Q: The target is an XRE family transcriptional regulator from bacteria.

Target sequence: MPELPKHTVSSGNVFADMGLPDAEELLAKADLAIQISCIIEERELTQAEAAELLRIDQPKVSALVRGRLEGFSIERLTRFLNALGQDVEIVVRPKPRSERHGRTRVISRRRSAPAARAS

Starting nanobody sequence: EVQLLESGGGEVQPGGSLRLSCAASGFIFGLYWMSWYRQAPGKQREWVSTIRRTGRTDYAESVKGRFTISRDNAKNTLYLQMSSLRAEDTAVYYCAKIDYLLPSPDGEEDDVDYWGQGTLVTVKP

Modelled complex:
């Protein structure tokens, strides 16, 4: 069975371009997973240390950082961010009139303060 | 599946500048370290630069201060801005996706998961 979406779109969504179902949800999960993985790397946590902080087993950490996200809900990923000391804000706005349906997106507000790390 | 497509190569005079791009698809780009490598004619492929998922960068000594690696996760694109080009920079430049489990900041080829096809940069004498 083909995994192509009914409306093939070159939209910058890698999951839609790959023909995977639920591409918008997967993109949102990916954005959350990227933020979690960046924090793990910034803090120089081993996968074992990350597993302890997130209260999951190490194979789940490995799946997360490798982008195997079907076993994670958006809710669970937001709780991981909370455990890593991040606030997650949910902002609801009207859809643009040009859109037929509302969309769910994750917007990162991580600082560009890597300037303090000077590269 | 995983594709890395380099562009932006060409001929340039010494002291000139070029920007290379690598369009990535088939994986979650923002999760991975990405690197540039190069191979001059008759030489072994050598590491040039790495950018981590966090945006942290590392460079080979031969290119420090002249090259800048960057990434645009929204466009799934890796860049290499090359300035002050010299004849020894002539090479085929390769985009590389790095295996997360065992990455080395100083560019071990064993860490590379996938290679692009390469783009040729020629610095004229």

A: All structures and binding effects discussed here are computed predictions rather than laboratory measurements.

Q: Numbering sequentially along each chain, what does changing the binder's arginine 52 to asparagine do?

A: Arg52, in CDR2, rests against the target's Glu41. The predicted effect is strongly negative, so the starting design remains the parent sequence. No reliable binding pose emerges. Asparagine is shorter and uncharged, which suggests that reach or positive charge matters beside this glutamate.

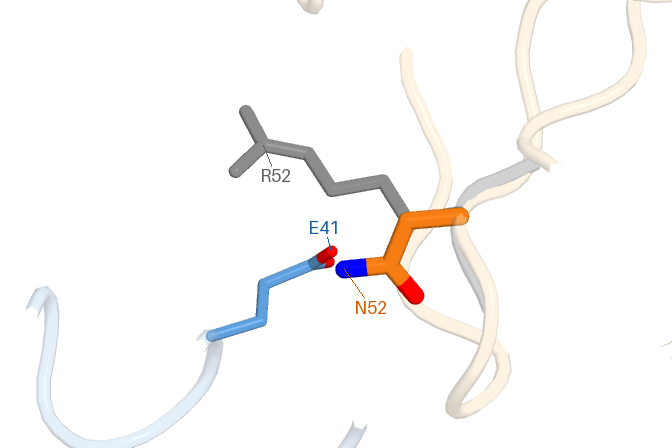
Arginine 52 to asparagine, overlaid on the parent pose near target Glu41, with the old side chain gray, the new one orange and target residues blue. Dashes in these pictures mark polar contacts in a single prediction; the text goes by what most predictions agree on, which may be fewer bonds.

Q: What about aspartate 106 to isoleucine?

A: Asp106 lies in CDR3 and has no lasting contact with the target. This design is predicted to bind more tightly and becomes the parent sequence. Ile106 makes no lasting contact either, so the contacts do not explain the gain.

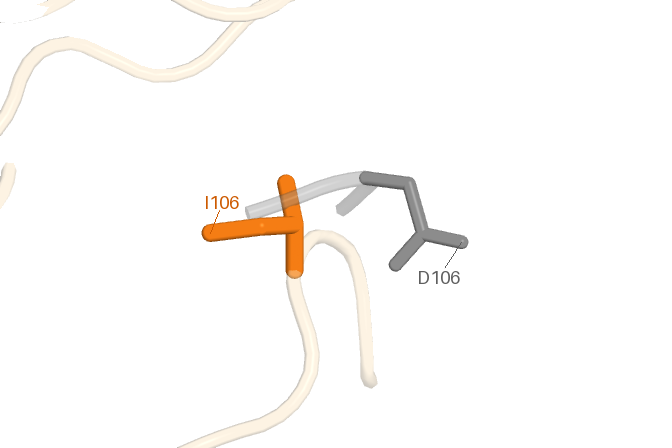
Aspartate 106 to isoleucine, with no target residue near enough to show.

Q: How does threonine 54 to tyrosine fare?

A: Thr54, in CDR2, sits against the target's Cys38, Glu41 and Glu42 and hydrogen bonds to Glu41. The substitution is heavily disfavored by the calculation and is dropped. The binder cannot be placed with confidence, perhaps because a large aromatic ring does not fit so close to this helix.

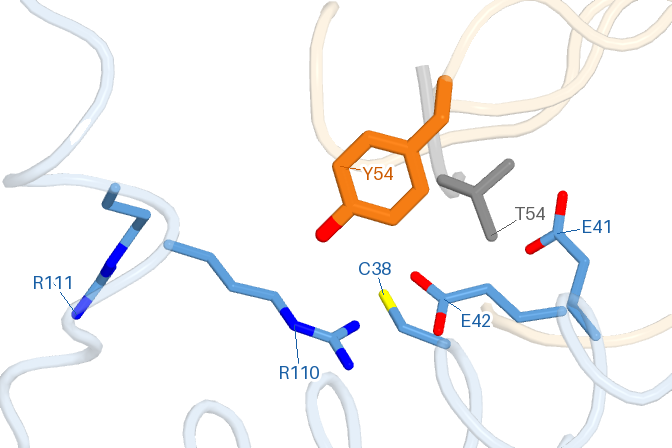
Threonine 54 to tyrosine, with target Cys38, Glu41, Glu42, Arg110 and Arg111.

Q: And tyrosine 32 to phenylalanine together with proline 103 to glycine?

A: Tyr32, in CDR1, hydrogen bonds to the backbone of the target's Arg66, while Pro103 in CDR3 has no stable partner. The pair is expected to help, and both enter the parent sequence.

Lacking the hydroxyl, Phe32 lies against Arg66 instead. The binder's Leu31 also reaches Arg66 and its Leu102 meets target Gln47, although Thr54 loses its hydrogen bond to target Glu41. Better packing or a more flexible CDR3 could be responsible, but the two substitutions cannot be separated.

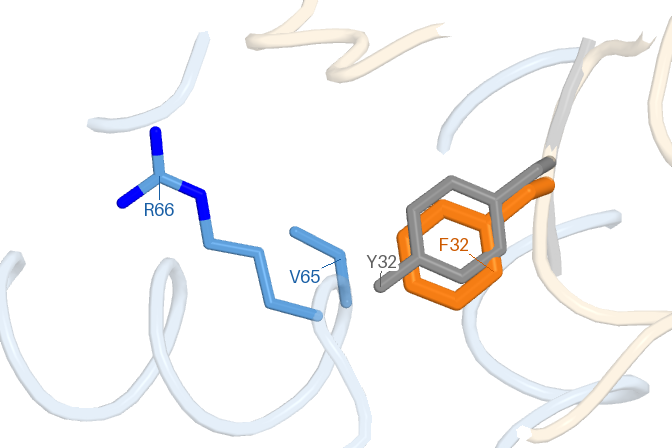
Tyrosine 32 to phenylalanine, beside target Val65 and Arg66.

Q: What happens with leucine 102 to proline?

A: Leu102, in CDR3, touches the target's Ile40 and Gln47. Predicted binding is essentially unchanged, and the parent sequence stays as it is. The pose shifts, Pro102 finds no consistent contact, and the binder's Leu31 and Leu101 come away from target Arg66. The contacts do not show why these losses cost so little.

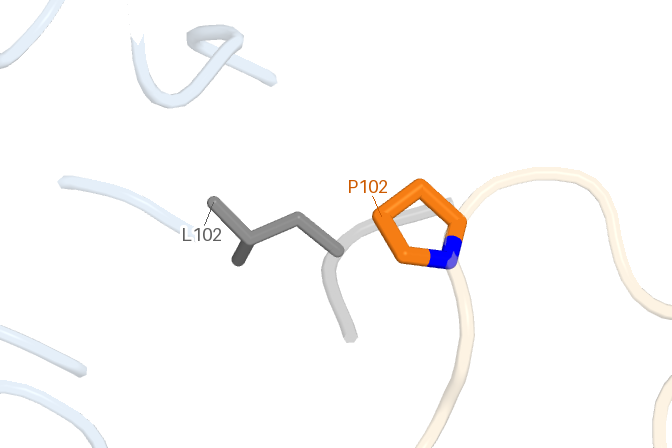
Leucine 102 to proline, with the parent binder overlaid on the new pose and no target residue close enough to show.

Q: Suppose a design combines glycine 26 to phenylalanine, isoleucine 28 to tyrosine, arginine 53 to tyrosine and threonine 54 to arginine.

A: In CDR1, Gly26 grazes target Val14 and Met18, and Ile28 nestles among target Phe15, Ala30, Ile34 and Gly67. In CDR2, Arg53 lies on target Ser37 and Cys38 and forms a salt bridge with Glu41, while Thr54 touches Cys38, Glu41 and Glu42 on the same helix.

This design is predicted to bind far more weakly and is set aside. It has no dependable pose. Added bulk in both loops and removal of the salt-bridging arginine are plausible causes, though no single substitution can be blamed.

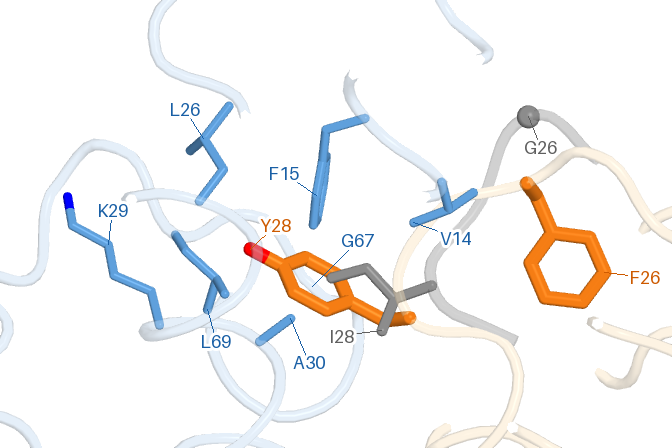
Isoleucine 28 to tyrosine and glycine 26 to phenylalanine, overlaid on the parent pose near target residues including Val14, Phe15, Ala30 and Gly67.

Q: What about arginine 52 to lysine with arginine 53 to glutamine?

A: Arg52 leans on target Glu41, and Arg53 forms a salt bridge with it while touching target Ser37 and Cys38. The predicted effect is neutral, so neither is carried forward.

Lys52 takes over the salt bridge, and Gln53 hydrogen bonds to Ser37 and rests on Cys38 and Glu41. The binder's Trp33 loses its hydrogen bond to Glu41, and Thr54 leaves target Glu42. It appears that the positive partner for Glu41 can come from either position.

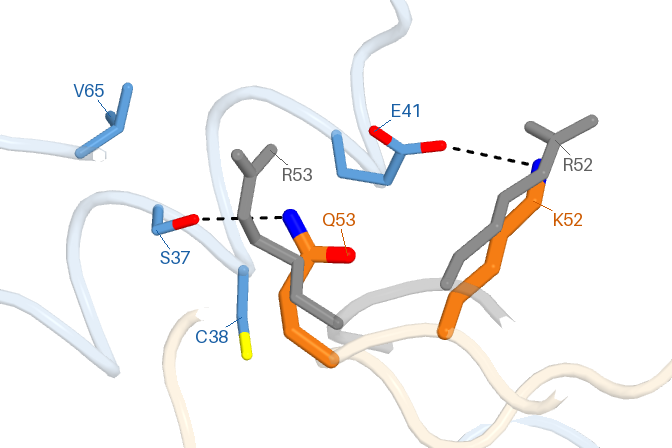
Arginine 53 to glutamine and arginine 52 to lysine, with target Ser37, Cys38, Glu41 and Val65.

Q: Suppose a design combines glycine 26 to serine, leucine 102 to proline, serine 104 to arginine and glycine 107 to valine.

A: Gly26 brushes target Val14 and Met18, and Leu102 contacts target Ile40 and Gln47. Ser104 and Gly107, both in CDR3, have no regular partner. The combination is favored by the calculation and becomes the parent sequence.

Pro102 now sits against target Ile40, Gln47 and Val65, and Thr54 regains its hydrogen bond to target Glu41. Ser26 keeps the same faint contacts, while Arg104 and Val107 make no lasting ones. Proline's compact ring may suit this partly nonpolar patch, but it is neutral alone, so the gain seems to need at least one of the accompanying substitutions.

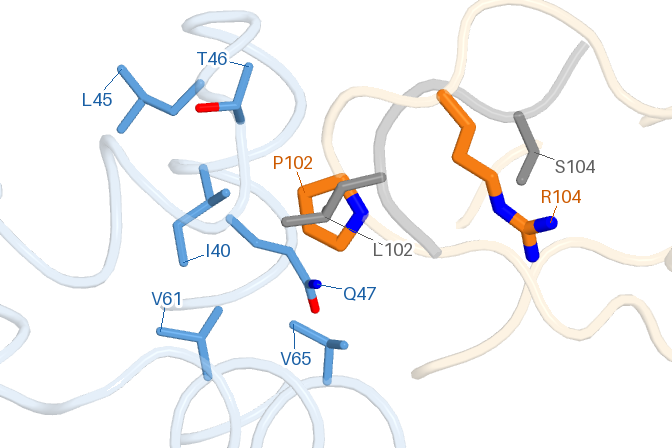
Leucine 102 to proline and serine 104 to arginine, with target residues including Ile40, Gln47 and Val65.

Q: How do glycine 30 to valine and arginine 53 to leucine fare together?

A: Gly30, in CDR1, only just reaches target Ile34. Arg53 covers target Ser37, Cys38 and Glu41, forming its salt bridge with the last. The pair is expected to hurt and is not kept.

Leu53 covers the same residues, and Arg52 picks up the salt bridge. Val30 presses on Ile34, while Ile28 loses target Ala30 and Ile34, and Thr54 loses target Glu42. Pro102 gains contact with target Thr46 and a backbone hydrogen bond with Gln47. Valine may be displacing Ile28, though this design alone cannot assign the cause.

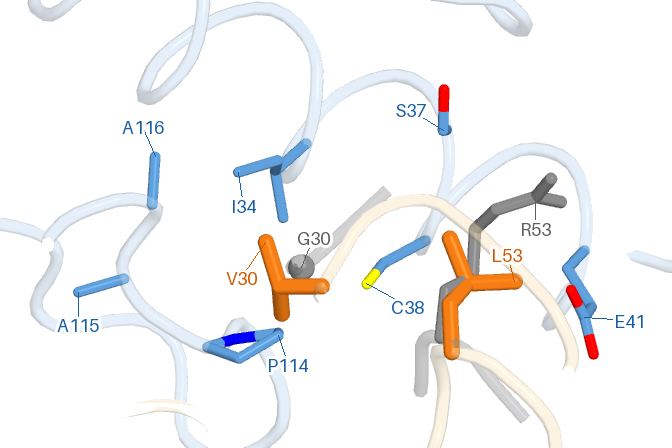
Arginine 53 to leucine and glycine 30 to valine, with target residues including Ile34, Ser37, Cys38 and Glu41.

Q: What does leucine 101 to proline do?

A: Leu101, in CDR3, lies against the target's Gln47 and Arg66. The predicted effect is negative, so leucine stays. In a shifted pose, Pro101 merely grazes target Glu41. The binder's Tyr100 gains contact with Arg66, but Leu31 loses it, Pro102 leaves target Ile40, and Thr54 loses its hydrogen bond. Proline probably removes useful reach and constrains the loop's backbone.

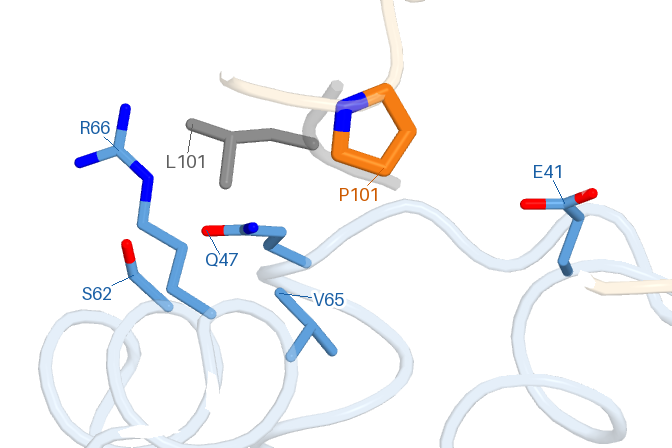
Leucine 101 to proline, with target Glu41, Gln47, Ser62, Val65 and Arg66.

Q: And phenylalanine 32 to asparagine, threonine 54 to serine, leucine 101 to proline and glycine 103 to lysine?

A: Phe32 and Leu101 both contact target Arg66, and Leu101 also meets Gln47. Thr54 touches target Cys38, Glu41 and Glu42, with a hydrogen bond to Glu41, and Gly103 skims target Leu45 and Thr46. The design is predicted to bind much more weakly and is discarded.

The pose moves, leaving Asn32, Pro101 and Lys103 without stable contacts, although Ser54 still hydrogen bonds to Glu41. Target Arg66 gains the binder's Tyr100 but loses Leu31 and its salt bridge with Asp99. Disruption around Arg66 is a likely cause, and the proline, already unfavorable alone, probably contributes.

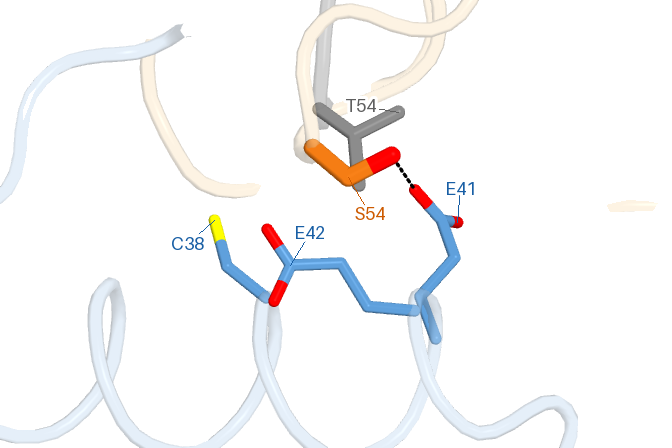
Threonine 54 to serine, with target Cys38, Glu41 and Glu42.

Q: What about serine 26 to leucine with arginine 56 to leucine?

A: Ser26 lightly touches target Val14 and Met18, and Arg56 in CDR2 has no persistent contact. The calculation is indifferent to the pair, and the parent sequence stands. Leu26 only brushes target Val14, Asp17 and Met18, Leu56 remains unengaged, and Pro102 adds target Thr46. Both substituted positions seem too peripheral for leucine to matter.

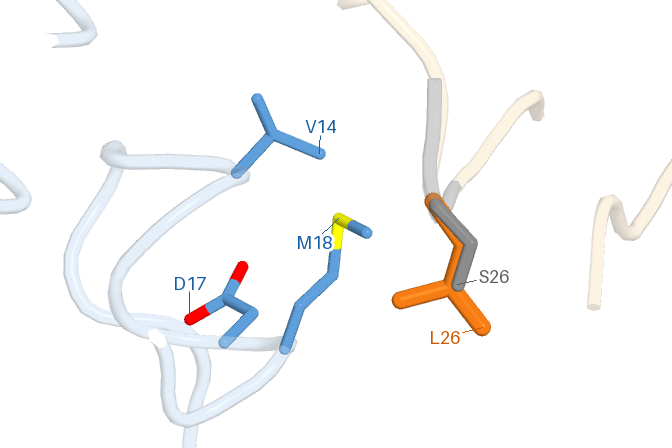
Serine 26 to leucine, with target Val14, Asp17 and Met18.

Q: Consider phenylalanine 32 to aspartate, tryptophan 33 to asparagine, arginine 53 to phenylalanine and aspartate 99 to glutamine.

A: Phe32 rests on target Arg66, which forms a salt bridge with Asp99 in CDR3. Trp33, in CDR1, touches and hydrogen bonds to target Glu41, and Arg53 pairs with that charge while lying on target Ser37 and Cys38. The predicted effect is negative and large, so none is kept. No trustworthy pose results, plausibly because both charged anchors on the target lose partners at once.

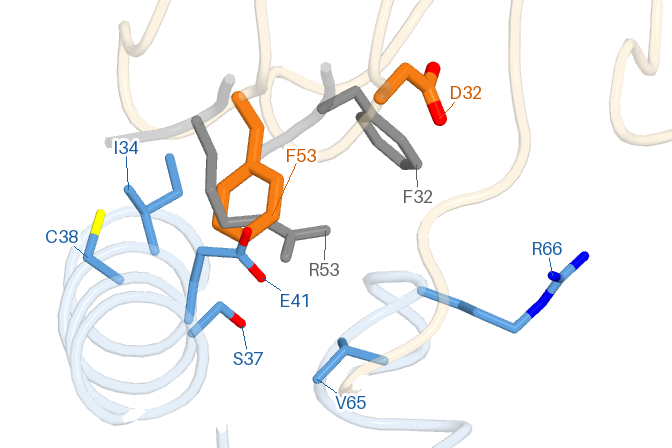
Arginine 53 to phenylalanine and phenylalanine 32 to aspartate, with target residues including Ser37, Cys38, Glu41 and Arg66.

Q: What happens with isoleucine 28 to threonine, phenylalanine 32 to leucine, leucine 101 to proline and proline 102 to leucine?

A: Ile28 sits among target Phe15, Ala30, Ile34 and Gly67. Phe32 touches target Arg66, Leu101 touches target Gln47 and Arg66, and Pro102 touches target Ile40, Gln47 and Val65. This set is expected to hurt greatly and is dropped.

The binder shifts, with Thr28 scarcely reaching Ala30 and Gly67, and Leu32 and Pro101 disengaged. Leu102 retains Ile40 and Val65, but the binder's Leu31 loses Val65 and Arg66. New contacts, such as binder Phe27 on target Leu27, apparently cannot replace the packing lost across CDR1 and CDR3.

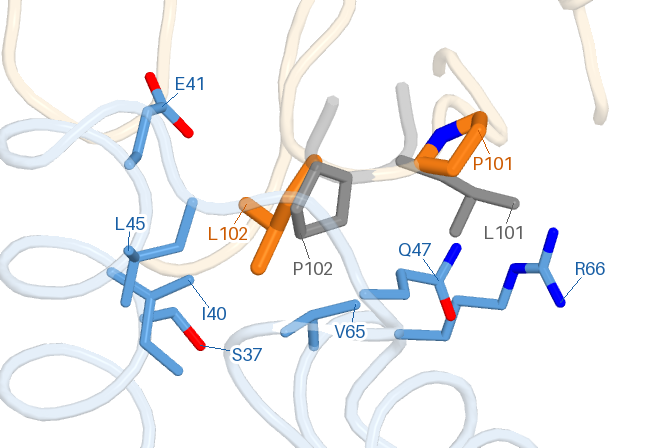
Proline 102 to leucine and leucine 101 to proline, with target residues including Ile40, Gln47, Val65 and Arg66.

Q: How does threonine 54 to isoleucine fare?

A: Thr54 contacts target Cys38, Glu41 and Glu42 and hydrogen bonds to Glu41. The design is predicted to bind about as tightly as the parent sequence, which is retained. Ile54 touches the same residues without the hydrogen bond. Given the tyrosine result, a compact shape seems more important here than the hydroxyl.

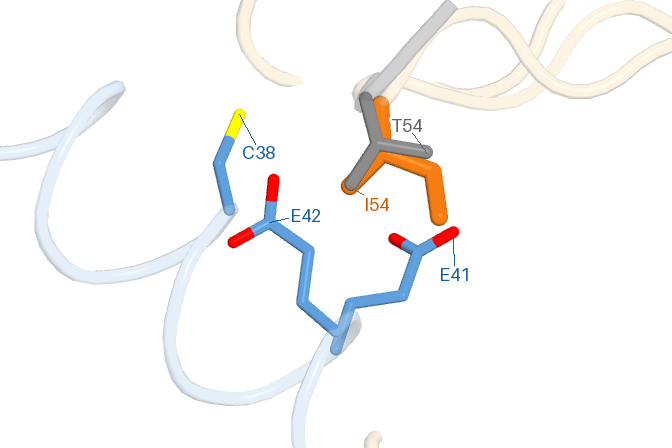
Threonine 54 to isoleucine, with target Cys38, Glu41 and Glu42.

Q: And arginine 52 to lysine with aspartate 99 to tryptophan?

A: Arg52 rests on target Glu41, and Asp99 forms the salt bridge with target Arg66. The pair is disfavored by the calculation and is not adopted. Lys52 still touches Glu41, while Trp99 lies against Arg66 and Leu101 loses that contact. Since lysine is tolerated alongside Gln53, the lost salt bridge is the likelier cause, although neither substitution is tested alone.

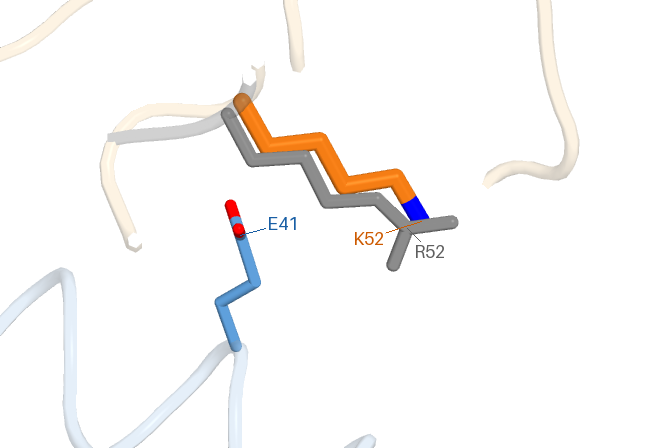
Arginine 52 to lysine, beside target Glu41.

Q: What does glycine 30 to valine do by itself?

A: Gly30 makes only glancing contact with target Ile34. The design is predicted to bind more weakly, so glycine stays. Val30 contacts Ile34 and the target's Pro114, Ala115 and Ala116, and Pro102 adds target Thr46, but Ile28 loses target Ile34 and Gly67. Both designs with Val30 thus loosen Ile28, suggesting that valine competes with a better placed neighbor.

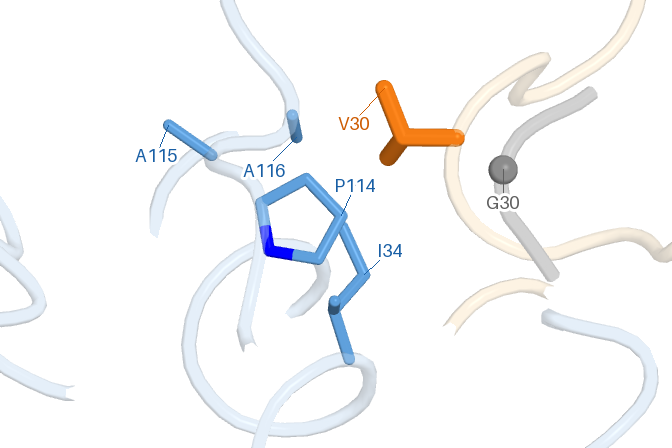
Glycine 30 to valine, with target Ile34, Pro114, Ala115 and Ala116.

Q: Which design is best overall?

A: It is the one carrying glycine 26 to serine, tyrosine 32 to phenylalanine, leucine 102 to proline, proline 103 to glycine, serine 104 to arginine, aspartate 106 to isoleucine and glycine 107 to valine. It is predicted to bind far more tightly than the start, with a confidently modelled interface.

Final sequence: EVQLLESGGGEVQPGGSLRLSCAASSFIFGLFWMSWYRQAPGKQREWVSTIRRTGRTDYAESVKGRFTISRDNAKNTLYLQMSSLRAEDTAVYYCAKIDYLPGRPIVEEDDVDYWGQGTLVTVKP

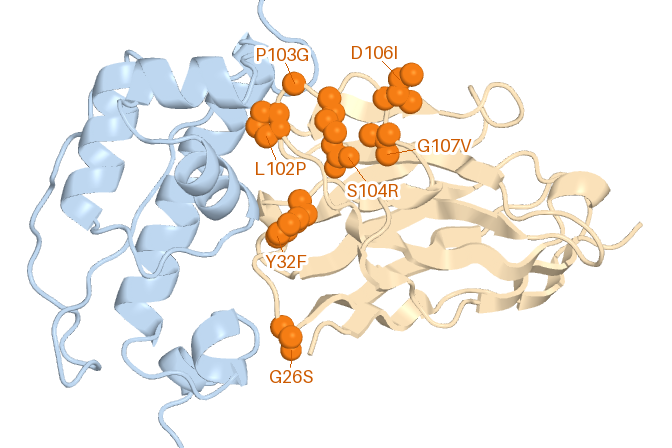
The whole final complex, with the target pale blue, the binder pale orange and side chains that differ from the start as orange spheres.

Q: What does this target want from a binder?

A: The predictions favor partners for the target's Glu41 and Arg66. Around Glu41, that means the binder's Trp33, a long, positive side chain at 52, a salt bridge from 52 or 53, and a compact residue such as threonine or isoleucine at 54. Around Arg66, it means a negative charge at binder position 99 and nonpolar packing from Leu31, Phe32 and Leu101.

They also favor Ile28 on the target's hydrophobic patch around Phe15 and Ile34, with Gly30 leaving it room, and, in the final loop context, Pro102 against target Ile40, Gln47 and Val65. They disfavor asparagine at 52, tyrosine at 54, valine at 30, proline at 101, and combinations that strip partners from either charged anchor.